One arginine stands out at this site on SepF, a cell division protein from an unclassified Methanobrevibacter: a framework residue and two loop residues of the binder all meet there. The binder is a nanobody, and both chains are numbered straight through from their first residue.

Target, SepF: MITPEQSFYEIVLIRPKTLDDINYMVDQILEEKNPIIVDLSFLEKESEANFKLAGDKIRQMRTKYGAQALLLTRSEDKNLIILSPRKVKLVNKG

Starting binder: EVQLVESGGGLVQAGGSLRLSCVASGITVSLDAMAWYRQPPGNERDWVATIGNGGPSYADSVKGRFTVSRDNAKNTLYLQMNSLEPEDTATYYCWDILWSIWGQGTLVTVSS

Structure prediction before any mutation:
């Protein structure tokens, strides 16, 4: 019997700027099953269309695939959320 | 169907106050990422204030004058606007980033 391999869990922080970055965000949740921290500030400031697209993708992942999202911080230059796949619970212990 | 409906806008003189409301309906709206934005005439939409489980955040231009709050039992987000200036003239929208929805907006006009 092979002993399970120990591995590190990574939580990536990404600040999406392009459609490929939005696709990376989605792939981390749906394909890789990894939580990801997303700073939406660039899209919000520079691309209303891609900001809306990112929001629509987050909503789709939440409603259709059981993903979760929490706002981590908001300021003039940061709009950070954390997204998690269905099997990784986000809990706010306040 | 999740819906956001803003109200409370109107005409007010500089120095005055208004309280905006945003009523969410449909499924229970997430408590974690409700926000106010505004769109001044002829300009792009700007972030104003956000409230999440960690408390409120404000754009620098409104700090000390505006207060965002919420009543979770009523699925309602509020924006108390004090010391209004003509530069605050805009259509104000509430936004739920997690549902990716906007309300229809409520117009605030601040006259000098």
């Amino acid at each position: 019997m092979i002993t399970p391999e120990q591995s590190f869990y990574e939580i990536v922080l990404i600040r999406p700027k392009t459609l490929d970055d939005i696709n990376y965000m989605v792939d981390q949740i749906l394909e890789e099953k990894n939580p990801i921290i997303v700073d939406l500030s660039f899209l919000e400031k520079e691309s209303e269309a891609n900001f809306k697209l990112a929001g629509d993708k987050i909503r789709q992942m939440r409603t259709k695939y059981g993903a979760q999202a929490l706002l981590l911080t908001r300021s003039e230059d940061k709009n950070l959320i954390i997204l998690s796949p269905r099997k990784v619970k986000l809990v706010n212990k306040g | 169907e999740v819906q956001l409906v803003e109200s409370g806008g109107g005409l007010v003189q500089a120095g005055g106050s208004l309280r905006l409301s945003c009523v969410a309906s449909g499924i229970t709206v997430s408590l974690d990422a409700m926000a106010w934005y505004r769109q001044p005439p002829g300009n792009e939409r700007d972030w104003v204030a956000t409230i999440g489980n960690g408390g409120p955040s404000y754009a620098d231009s409104v700090k000390g004058r505006f207060t965002v709050s919420r009543d979770n039992a009523k699925n309602t987000l509020y924006l108390q606007m004090n010391s209004l200036e003509p530069e605050d003239t805009a259509t104000y929208y509430c936004w739920d980033i997690l549902w990716s929805i906007w309300g229809q907006g409520t117009l605030v006009t601040v006259s000098s």

That arginine is the target's Arg74, on a strand. In the starting model, the binder's Trp47, Thr50 and Ser57 pack against it, and Ser57 also hydrogen-bonds to its backbone. The third binding loop (CDR3) covers a neighboring region: Trp95 meets Phe51, Ile97 meets Leu40, Leu98 rests on Arg62 and Ala69, Trp99 lies on Arg59 and Thr63, and Ser100 sits by Gly55 and Asp56. Nothing here was tested in the lab: structures and outcomes alike are computed, and whether any design really binds is unknown.

Each trial edits the current lead, meaning the best design so far.

## Trial 1: Thr50Asp

Would the Thr50Asp variant outcompete the current lead for SepF?

Prediction: No, plausibly it would lose, and by a wide margin. The current lead stays. Thr50, in the second binding loop (CDR2), packs on the target's Arg74. With Asp50 the model finds no reliable placement for the binder. An acid near an arginine looks reasonable on charge alone, so the contacts don't explain the drop.

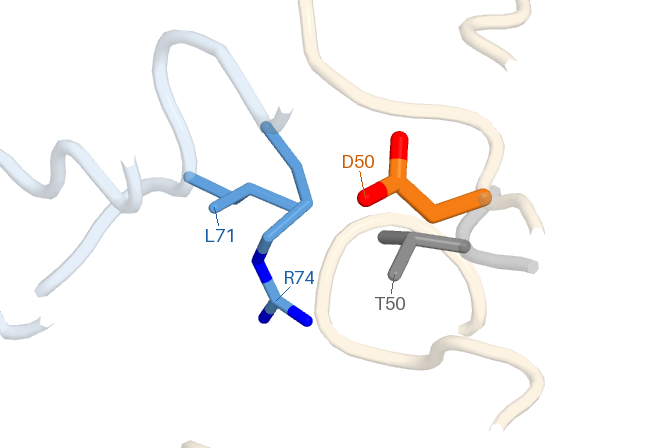
The Thr50Asp edit beside the target's Leu71 and Arg74, with the old side chain in gray, the new one in orange and target residues in blue. Only one of the repeated predictions is pictured each time, with dashes for its possible hydrogen bonds; the text goes by what most predictions agree on, which may be fewer bonds.

## Trial 2: Asp32Thr/Gly52Ser/Trp95Phe

Up, down, or flat: binding after Asp32Thr/Gly52Ser/Trp95Phe?

Prediction: Far down, so the current lead is unchanged. Asp32 and Gly52 make only slight contact with the target's Leu71, while Trp95 packs on Phe51. No trustworthy pose emerges for the triple variant. Phe95 is still aromatic but smaller, which may weaken the cover over Phe51, though the three edits can't be separated.

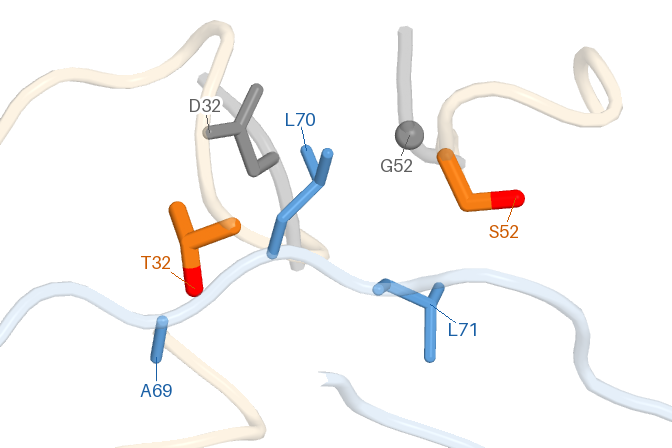
Asp32Thr and Gly52Ser near the target's Ala69, Leu70 and Leu71.

## Trial 3: Ala33Met/Leu98Ile

I'm deciding whether to order the Ala33Met/Leu98Ile variant. Does it bind SepF better or worse than the current lead?

Prediction: Much worse, and the edits are dropped. Ala33 just touches the target's Leu71. Leu98 packs on Arg62 and Ala69, and its backbone hydrogen-bonds to Arg62. The variant's own contacts can't be read with confidence. Both new side chains are hydrophobic, so polarity is not the likely problem; Met33's extra bulk may be.

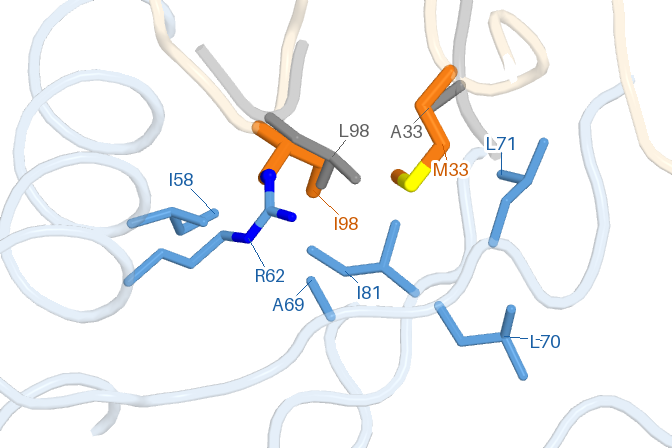
Ala33Met and Leu98Ile among the target's Arg62, Ala69, Leu70 and Leu71.

## Trial 4: Gly52Tyr/Trp95Ile

If we swap in the Gly52Tyr/Trp95Ile variant, does the binder hold onto SepF any differently?

Prediction: Yes, it loses hold badly. The current lead remains. Gly52 lies close to the target's Leu71 with no side chain of its own, and Trp95 covers Phe51. The model can't settle on a position for the edited binder. Tyr52 adds much bulk and Ile95 gives up an aromatic ring; either could plausibly hurt.

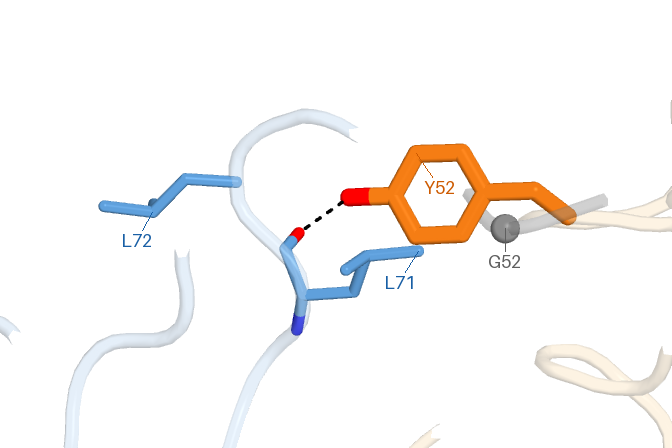
Gly52Tyr near the target's Leu71 and Leu72.

## Trial 5: Ser57Asn

Describe the change in predicted affinity resulting from Ser57Asn.

Prediction: Affinity falls, though less drastically than in the trials above, and Ser57 is kept. Its side chain hydrogen-bonds to the backbone of the target's Arg74 and packs against that residue. Where Asn57 ends up is uncertain. Asn is also polar, so its larger size is the likelier difficulty.

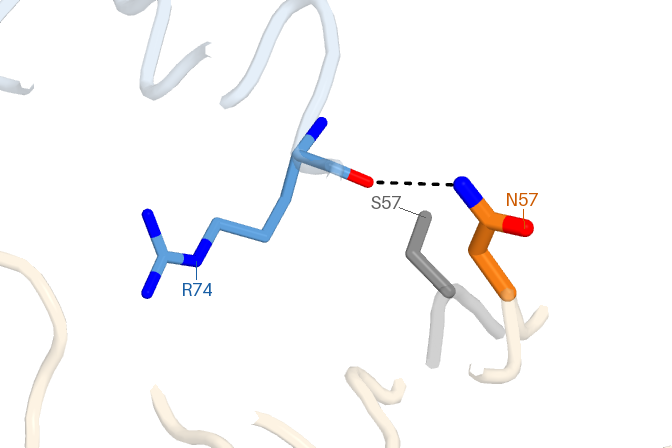
Ser57Asn beside the target's Arg74.

## Trial 6: Gly52Asp

Would the Gly52Asp variant outcompete the current lead?

Prediction: No, it would plausibly lose by a lot, so Gly52 stays. This CDR2 glycine sits lightly against the target's Leu71. The model offers no dependable pose with Asp52, but a charged side chain facing a greasy leucine is probably a poor match.

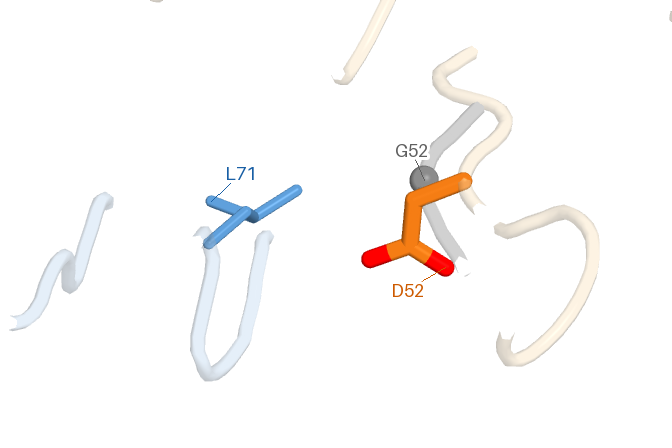
Gly52Asp facing the target's Leu71.

## Trial 7: Asn53Gln/Leu98Phe

Up, down, or flat: binding after Asn53Gln/Leu98Phe?

Prediction: Up, by a large step. This variant becomes the current lead. Phe98 keeps the backbone hydrogen bond to the target's Arg62 and the packing on Arg62 and Ala69, then extends to Leu70, Leu71 and Ile81. Gln53 loosens from Asn92, which Asn53 had packed on, and only grazes it and Leu70. Elsewhere, Tyr37 gains a hydrogen bond to Arg74 and Ile97 leaves Leu40. The larger aromatic ring among hydrophobic residues is a likely contributor, but the two edits arrived together.

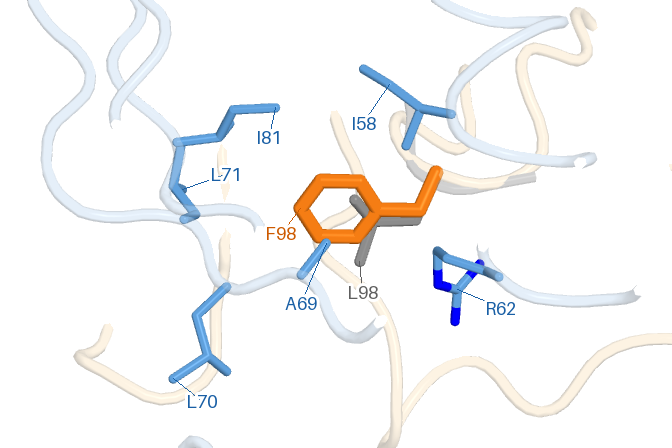
Leu98Phe among the target's Arg62, Ala69, Leu70, Leu71 and Ile81.

## Trial 8: Asp32Ser/Gly52Ser/Ser57Asn

I'm deciding whether to order the Asp32Ser/Gly52Ser/Ser57Asn variant. Does it bind better or worse than the current lead?

Prediction: Worse, so none of the three edits is carried forward. In the current lead, Asp32 forms a salt bridge with the target's Arg62; Ser32 has no lasting contact. Ser52 still only brushes Leu71, and Asn57 keeps both the hydrogen bond and the packing at Arg74. Tyr37 loses its hydrogen bond to Arg74. Losing a negative charge opposite Arg62 is a plausible cause, but not an isolated one.

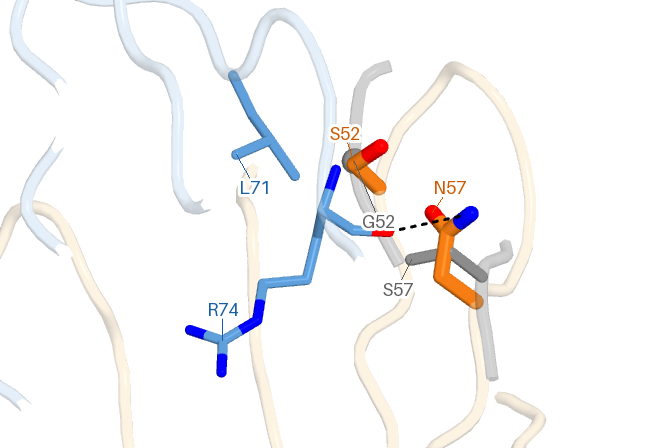
Gly52Ser and Ser57Asn near the target's Leu71 and Arg74.

## Trial 9: Asp32Glu/Ile97Glu/Trp99Phe

If we swap in the Asp32Glu/Ile97Glu/Trp99Phe variant, does the binder hold on any differently?

Prediction: Yes, it holds on better, and it becomes the current lead. Glu32 preserves the salt bridge to the target's Arg62. Glu97 hydrogen-bonds to Asn79, where Ile97 had no steady partner. Phe99 still packs on Arg59 and Thr63 and adds Arg62, while Gln53 now packs on Leu70. A polar side chain facing Asn79 makes sense, but the gain belongs to the set.

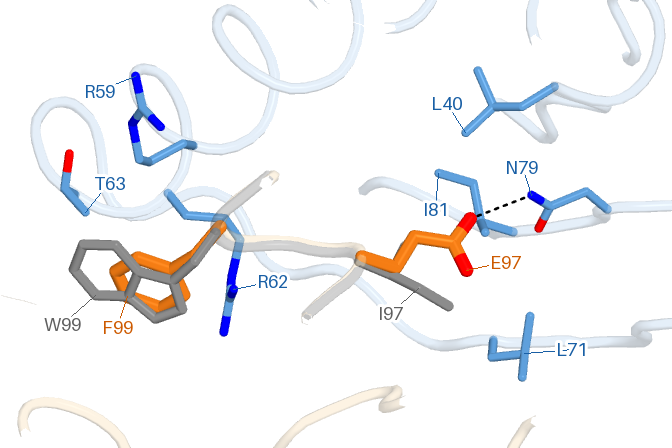
Ile97Glu and Trp99Phe near the target's Arg59, Arg62, Thr63 and Asn79.

## Trial 10: Gln53Tyr/Phe98Leu/Phe99Lys

Describe the change in predicted affinity resulting from Gln53Tyr/Phe98Leu/Phe99Lys.

Prediction: Affinity falls steeply, and the current lead stands. Gln53 packs on the target's Leu70, Phe98 fills the hydrophobic patch around Leu70, Leu71 and Ile81, and Phe99 lies over Arg59, Arg62 and Thr63. The edited contacts are unresolved. Lys99 would bring positive charge toward two arginines, a likely source of repulsion, though the other edits may matter too.

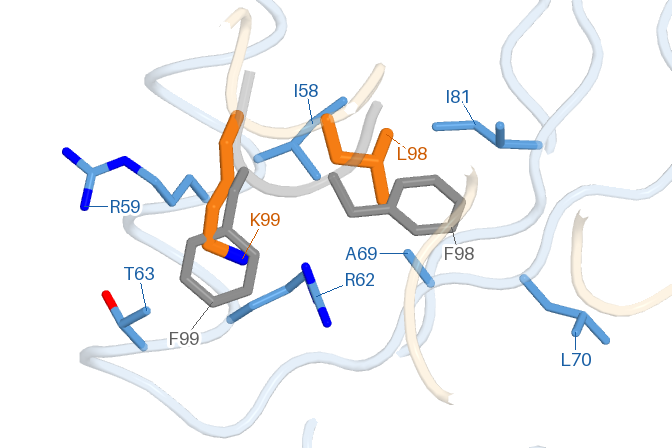
Phe98Leu and Phe99Lys near the target's Arg59, Arg62, Leu70 and Ile81.

## Trial 11: Gly54Arg/Phe98Asn

Would the Gly54Arg/Phe98Asn variant outcompete the current lead?

Prediction: No, plausibly it would lose heavily. Both edits are set aside. Gly54 merely skims the target's Asn92, while Phe98 is buried against Ala69, Leu70, Leu71 and Ile81. The variant has no pose worth trusting. Polar Asn98 probably suits that greasy patch poorly, but Arg54's share is unknown.

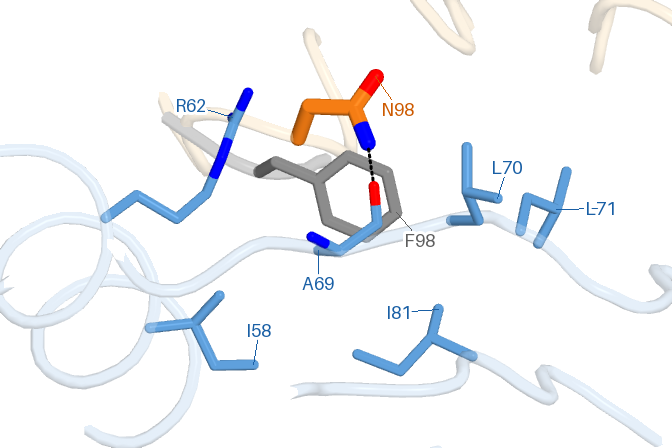
Phe98Asn among the target's Arg62, Ala69, Leu70, Leu71 and Ile81.

## Trial 12: Ala59Leu/Glu97Asp/Phe98Trp

Up, down, or flat: binding after Ala59Leu/Glu97Asp/Phe98Trp?

Prediction: Down sharply, leaving the current lead in place. Ala59 lightly touches the target's Glu76, Glu97 hydrogen-bonds to Asn79, and Phe98 occupies the hydrophobic patch. The model is unsure how the variant would sit. Trp98 stays aromatic but is larger than Phe, so it may overfill the space; the shorter Asp97 and bulkier Leu59 are also suspects.

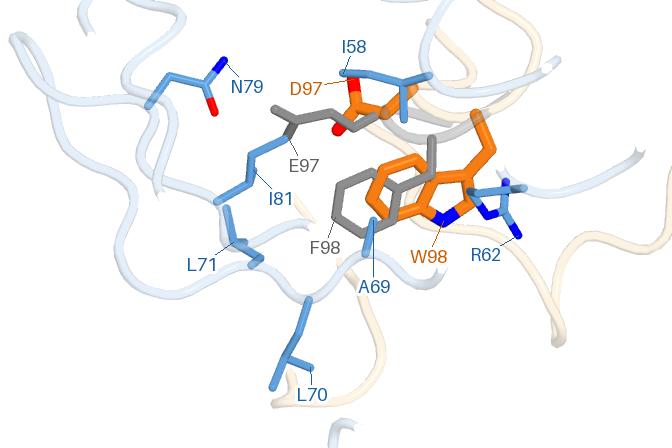
Glu97Asp and Phe98Trp near the target's Arg62, Leu70, Leu71 and Asn79.

## Trial 13: Ala33Asp/Thr50Gly/Ser100Leu

I'm deciding whether to order the Ala33Asp/Thr50Gly/Ser100Leu variant. Is it better or worse than the current lead?

Prediction: Much worse; the current lead is retained. Ala33 packs on the target's Leu71, Thr50 on Arg74 and Ser100 on Gly55. With all three changed, the pose can't be relied on. Asp33 would set a charge against Leu71, and Gly50 lacks the side chain that met Arg74, so more than one loss is plausible.

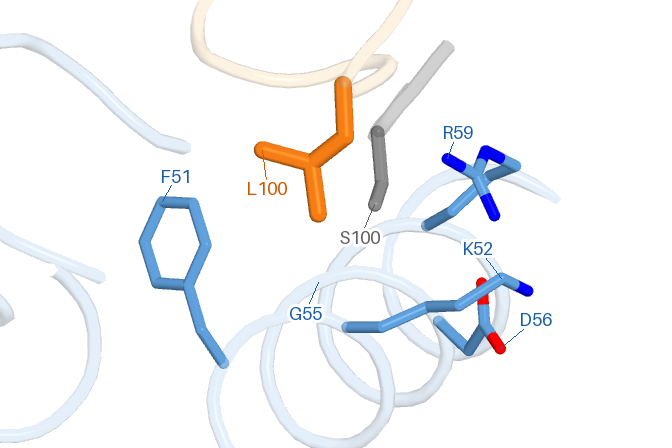
Ser100Leu near the target's Phe51, Gly55, Asp56 and Arg59.

## Trial 14: Gly54Leu

If we swap in the Gly54Leu variant, does the binder hold onto SepF any differently?

Prediction: Yes, it holds on better, and Leu54 joins the current lead. Gly54 had little more than a passing touch with the target's Asn92. Leu54 packs on Leu72 instead. As this edit stands alone, the predicted gain is its own, probably from pairing one hydrophobic side chain with another.

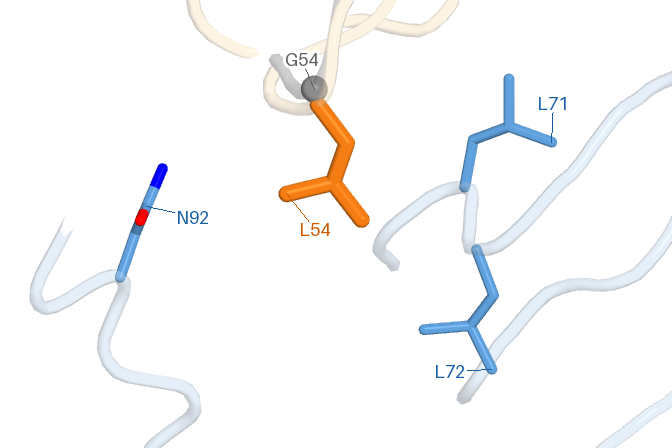
Gly54Leu near the target's Leu71, Leu72 and Asn92.

## Trial 15: Phe98Ile

Describe the change in predicted affinity resulting from Phe98Ile.

Prediction: Affinity falls a long way, so Phe98 stays. Ile98 still packs on the target's Arg62 and Ala69, but loses the backbone hydrogen bond to Arg62 and the contacts with Leu70, Leu71 and Ile81. Ile is hydrophobic too, which suggests that the size of the aromatic ring matters here.

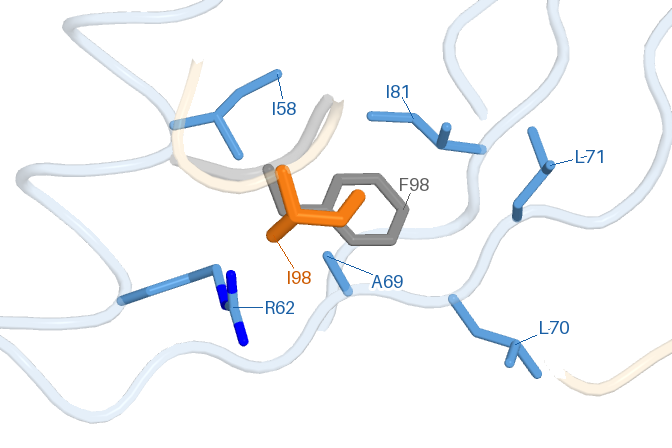
Phe98Ile among the target's Arg62, Ala69, Leu70, Leu71 and Ile81.

## Trial 16: Ala33Gly

Would the Ala33Gly variant outcompete the current lead?

Prediction: No, it would plausibly lose by a wide margin, and Ala33 is kept. Ala33 packs on the target's Leu71; Gly33 has no steady contact. Phe99 also lets go of Arg62, while Glu97 picks up packing on Leu40. Removing even one small methyl group seems to cost hydrophobic contact at Leu71.

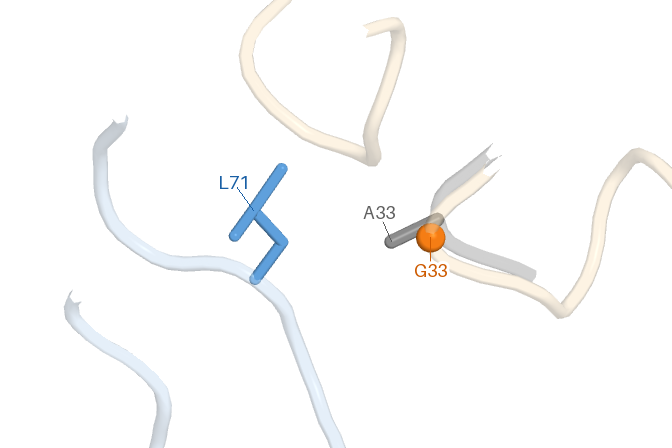
Ala33Gly beside the target's Leu71.

## Trial 17: Ala59Val

Up, down, or flat: binding after Ala59Val?

Prediction: Down, and far down. The current lead keeps Ala59, which has only a faint contact with the target's Glu76. Val59 actually packs on Glu76, so the contacts don't explain this result. More touching is not always better.

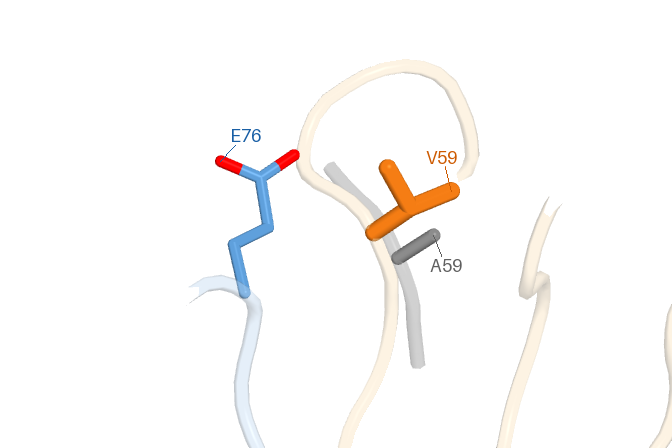
Ala59Val beside the target's Glu76.

## Trial 18: Leu54Phe

I'm deciding whether to order the Leu54Phe variant. Does it bind better or worse than the current lead?

Prediction: Much worse, so Leu54 remains. It packs on the target's Leu72, whereas the position of Phe54 can't be modelled reliably. Both side chains are hydrophobic, so Phe's greater size is the more likely trouble.

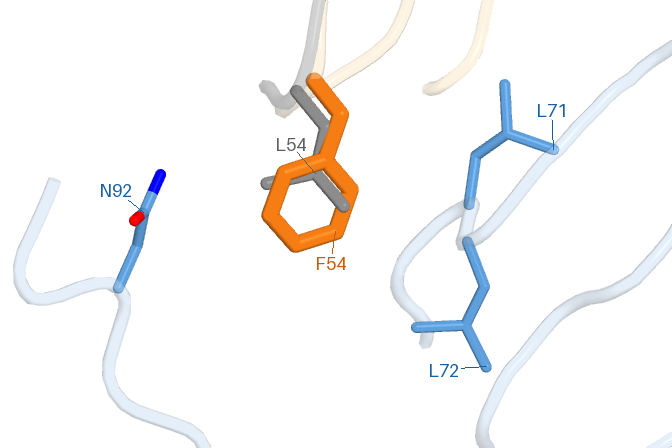
Leu54Phe near the target's Leu71, Leu72 and Asn92.

## Trial 19: Ser57Pro/Glu97Asp/Phe98Ser

If we swap in the Ser57Pro/Glu97Asp/Phe98Ser variant, does the binder hold on any differently?

Prediction: Yes, it loses much of its hold, and the edits are rejected. Ser57 hydrogen-bonds to the backbone of the target's Arg74, Glu97 to Asn79, and Phe98 fills the hydrophobic patch. No firm pose replaces these contacts. Pro57's side chain can't form that hydrogen bond, and Ser98 is small and polar, so both are plausible causes.

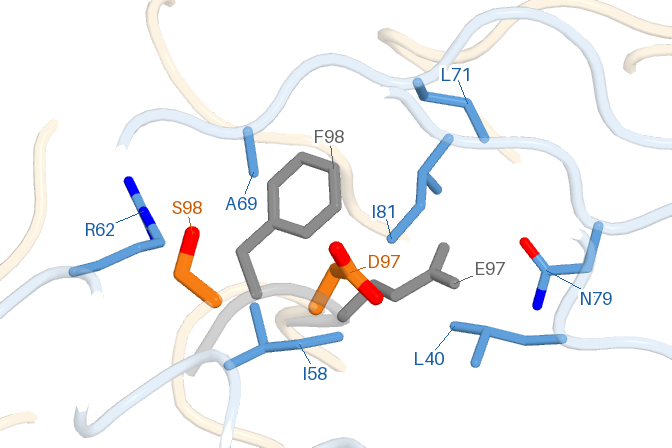
Glu97Asp and Phe98Ser, laid onto the earlier design's pose, near the target's Arg62, Leu71, Asn79 and Ile81.

## The best design

The overall best is the lead from trial 14, predicted to be far better than the start. It carries Asp32Glu, Asn53Gln, Gly54Leu, Ile97Glu, Leu98Phe and Trp99Phe.

Final binder: EVQLVESGGGLVQAGGSLRLSCVASGITVSLEAMAWYRQPPGNERDWVATIGQLGPSYADSVKGRFTVSRDNAKNTLYLQMNSLEPEDTATYYCWDEFFSIWGQGTLVTVSS

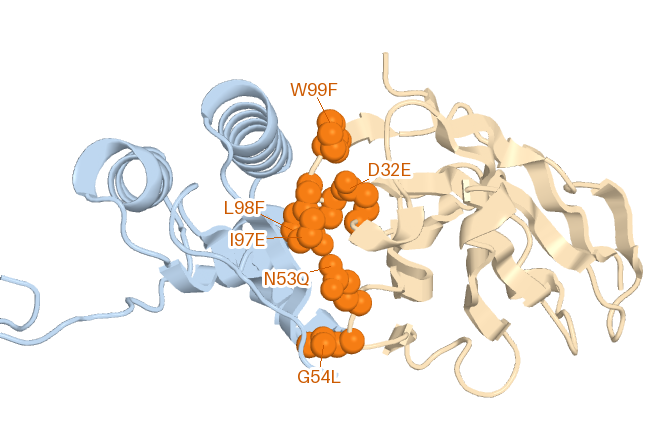
The whole final complex, with the target in pale blue, the binder in pale orange and the side chains that differ from the start as orange spheres.

## What this target wants from a binder

The predictions favor Phe98 at the center, its aromatic ring set among Ala69, Leu70, Leu71 and Ile81. Ile alone falls far short there, and Leu, Trp, Asn and Ser all appear in losing combinations. Nearby, Leu54 suits Leu72, while the larger Phe does not.

Small residues matter as well. Ala33 fits against Leu71, with Gly too little and larger or charged replacements failing in company. Gly52 and Ala59 are best left alone: Asp52 and Val59 each fail by themselves.

Around that core, the predictions favor an acid at position 32 for Arg62, Glu97 for Asn79, and an aromatic at position 99 over Arg59 and Arg62, where Lys is a risk. Support for these three comes only from combined edits. At Arg74, keep Thr50 and Ser57; Asp50 and Asn57 each lose alone. Trp95 over Phe51 and Ser100 by Gly55 also look worth keeping, though their replacements were never tried singly.

Above all, avoid polar groups in the hydrophobic patch, and avoid extra bulk where the fit is already close.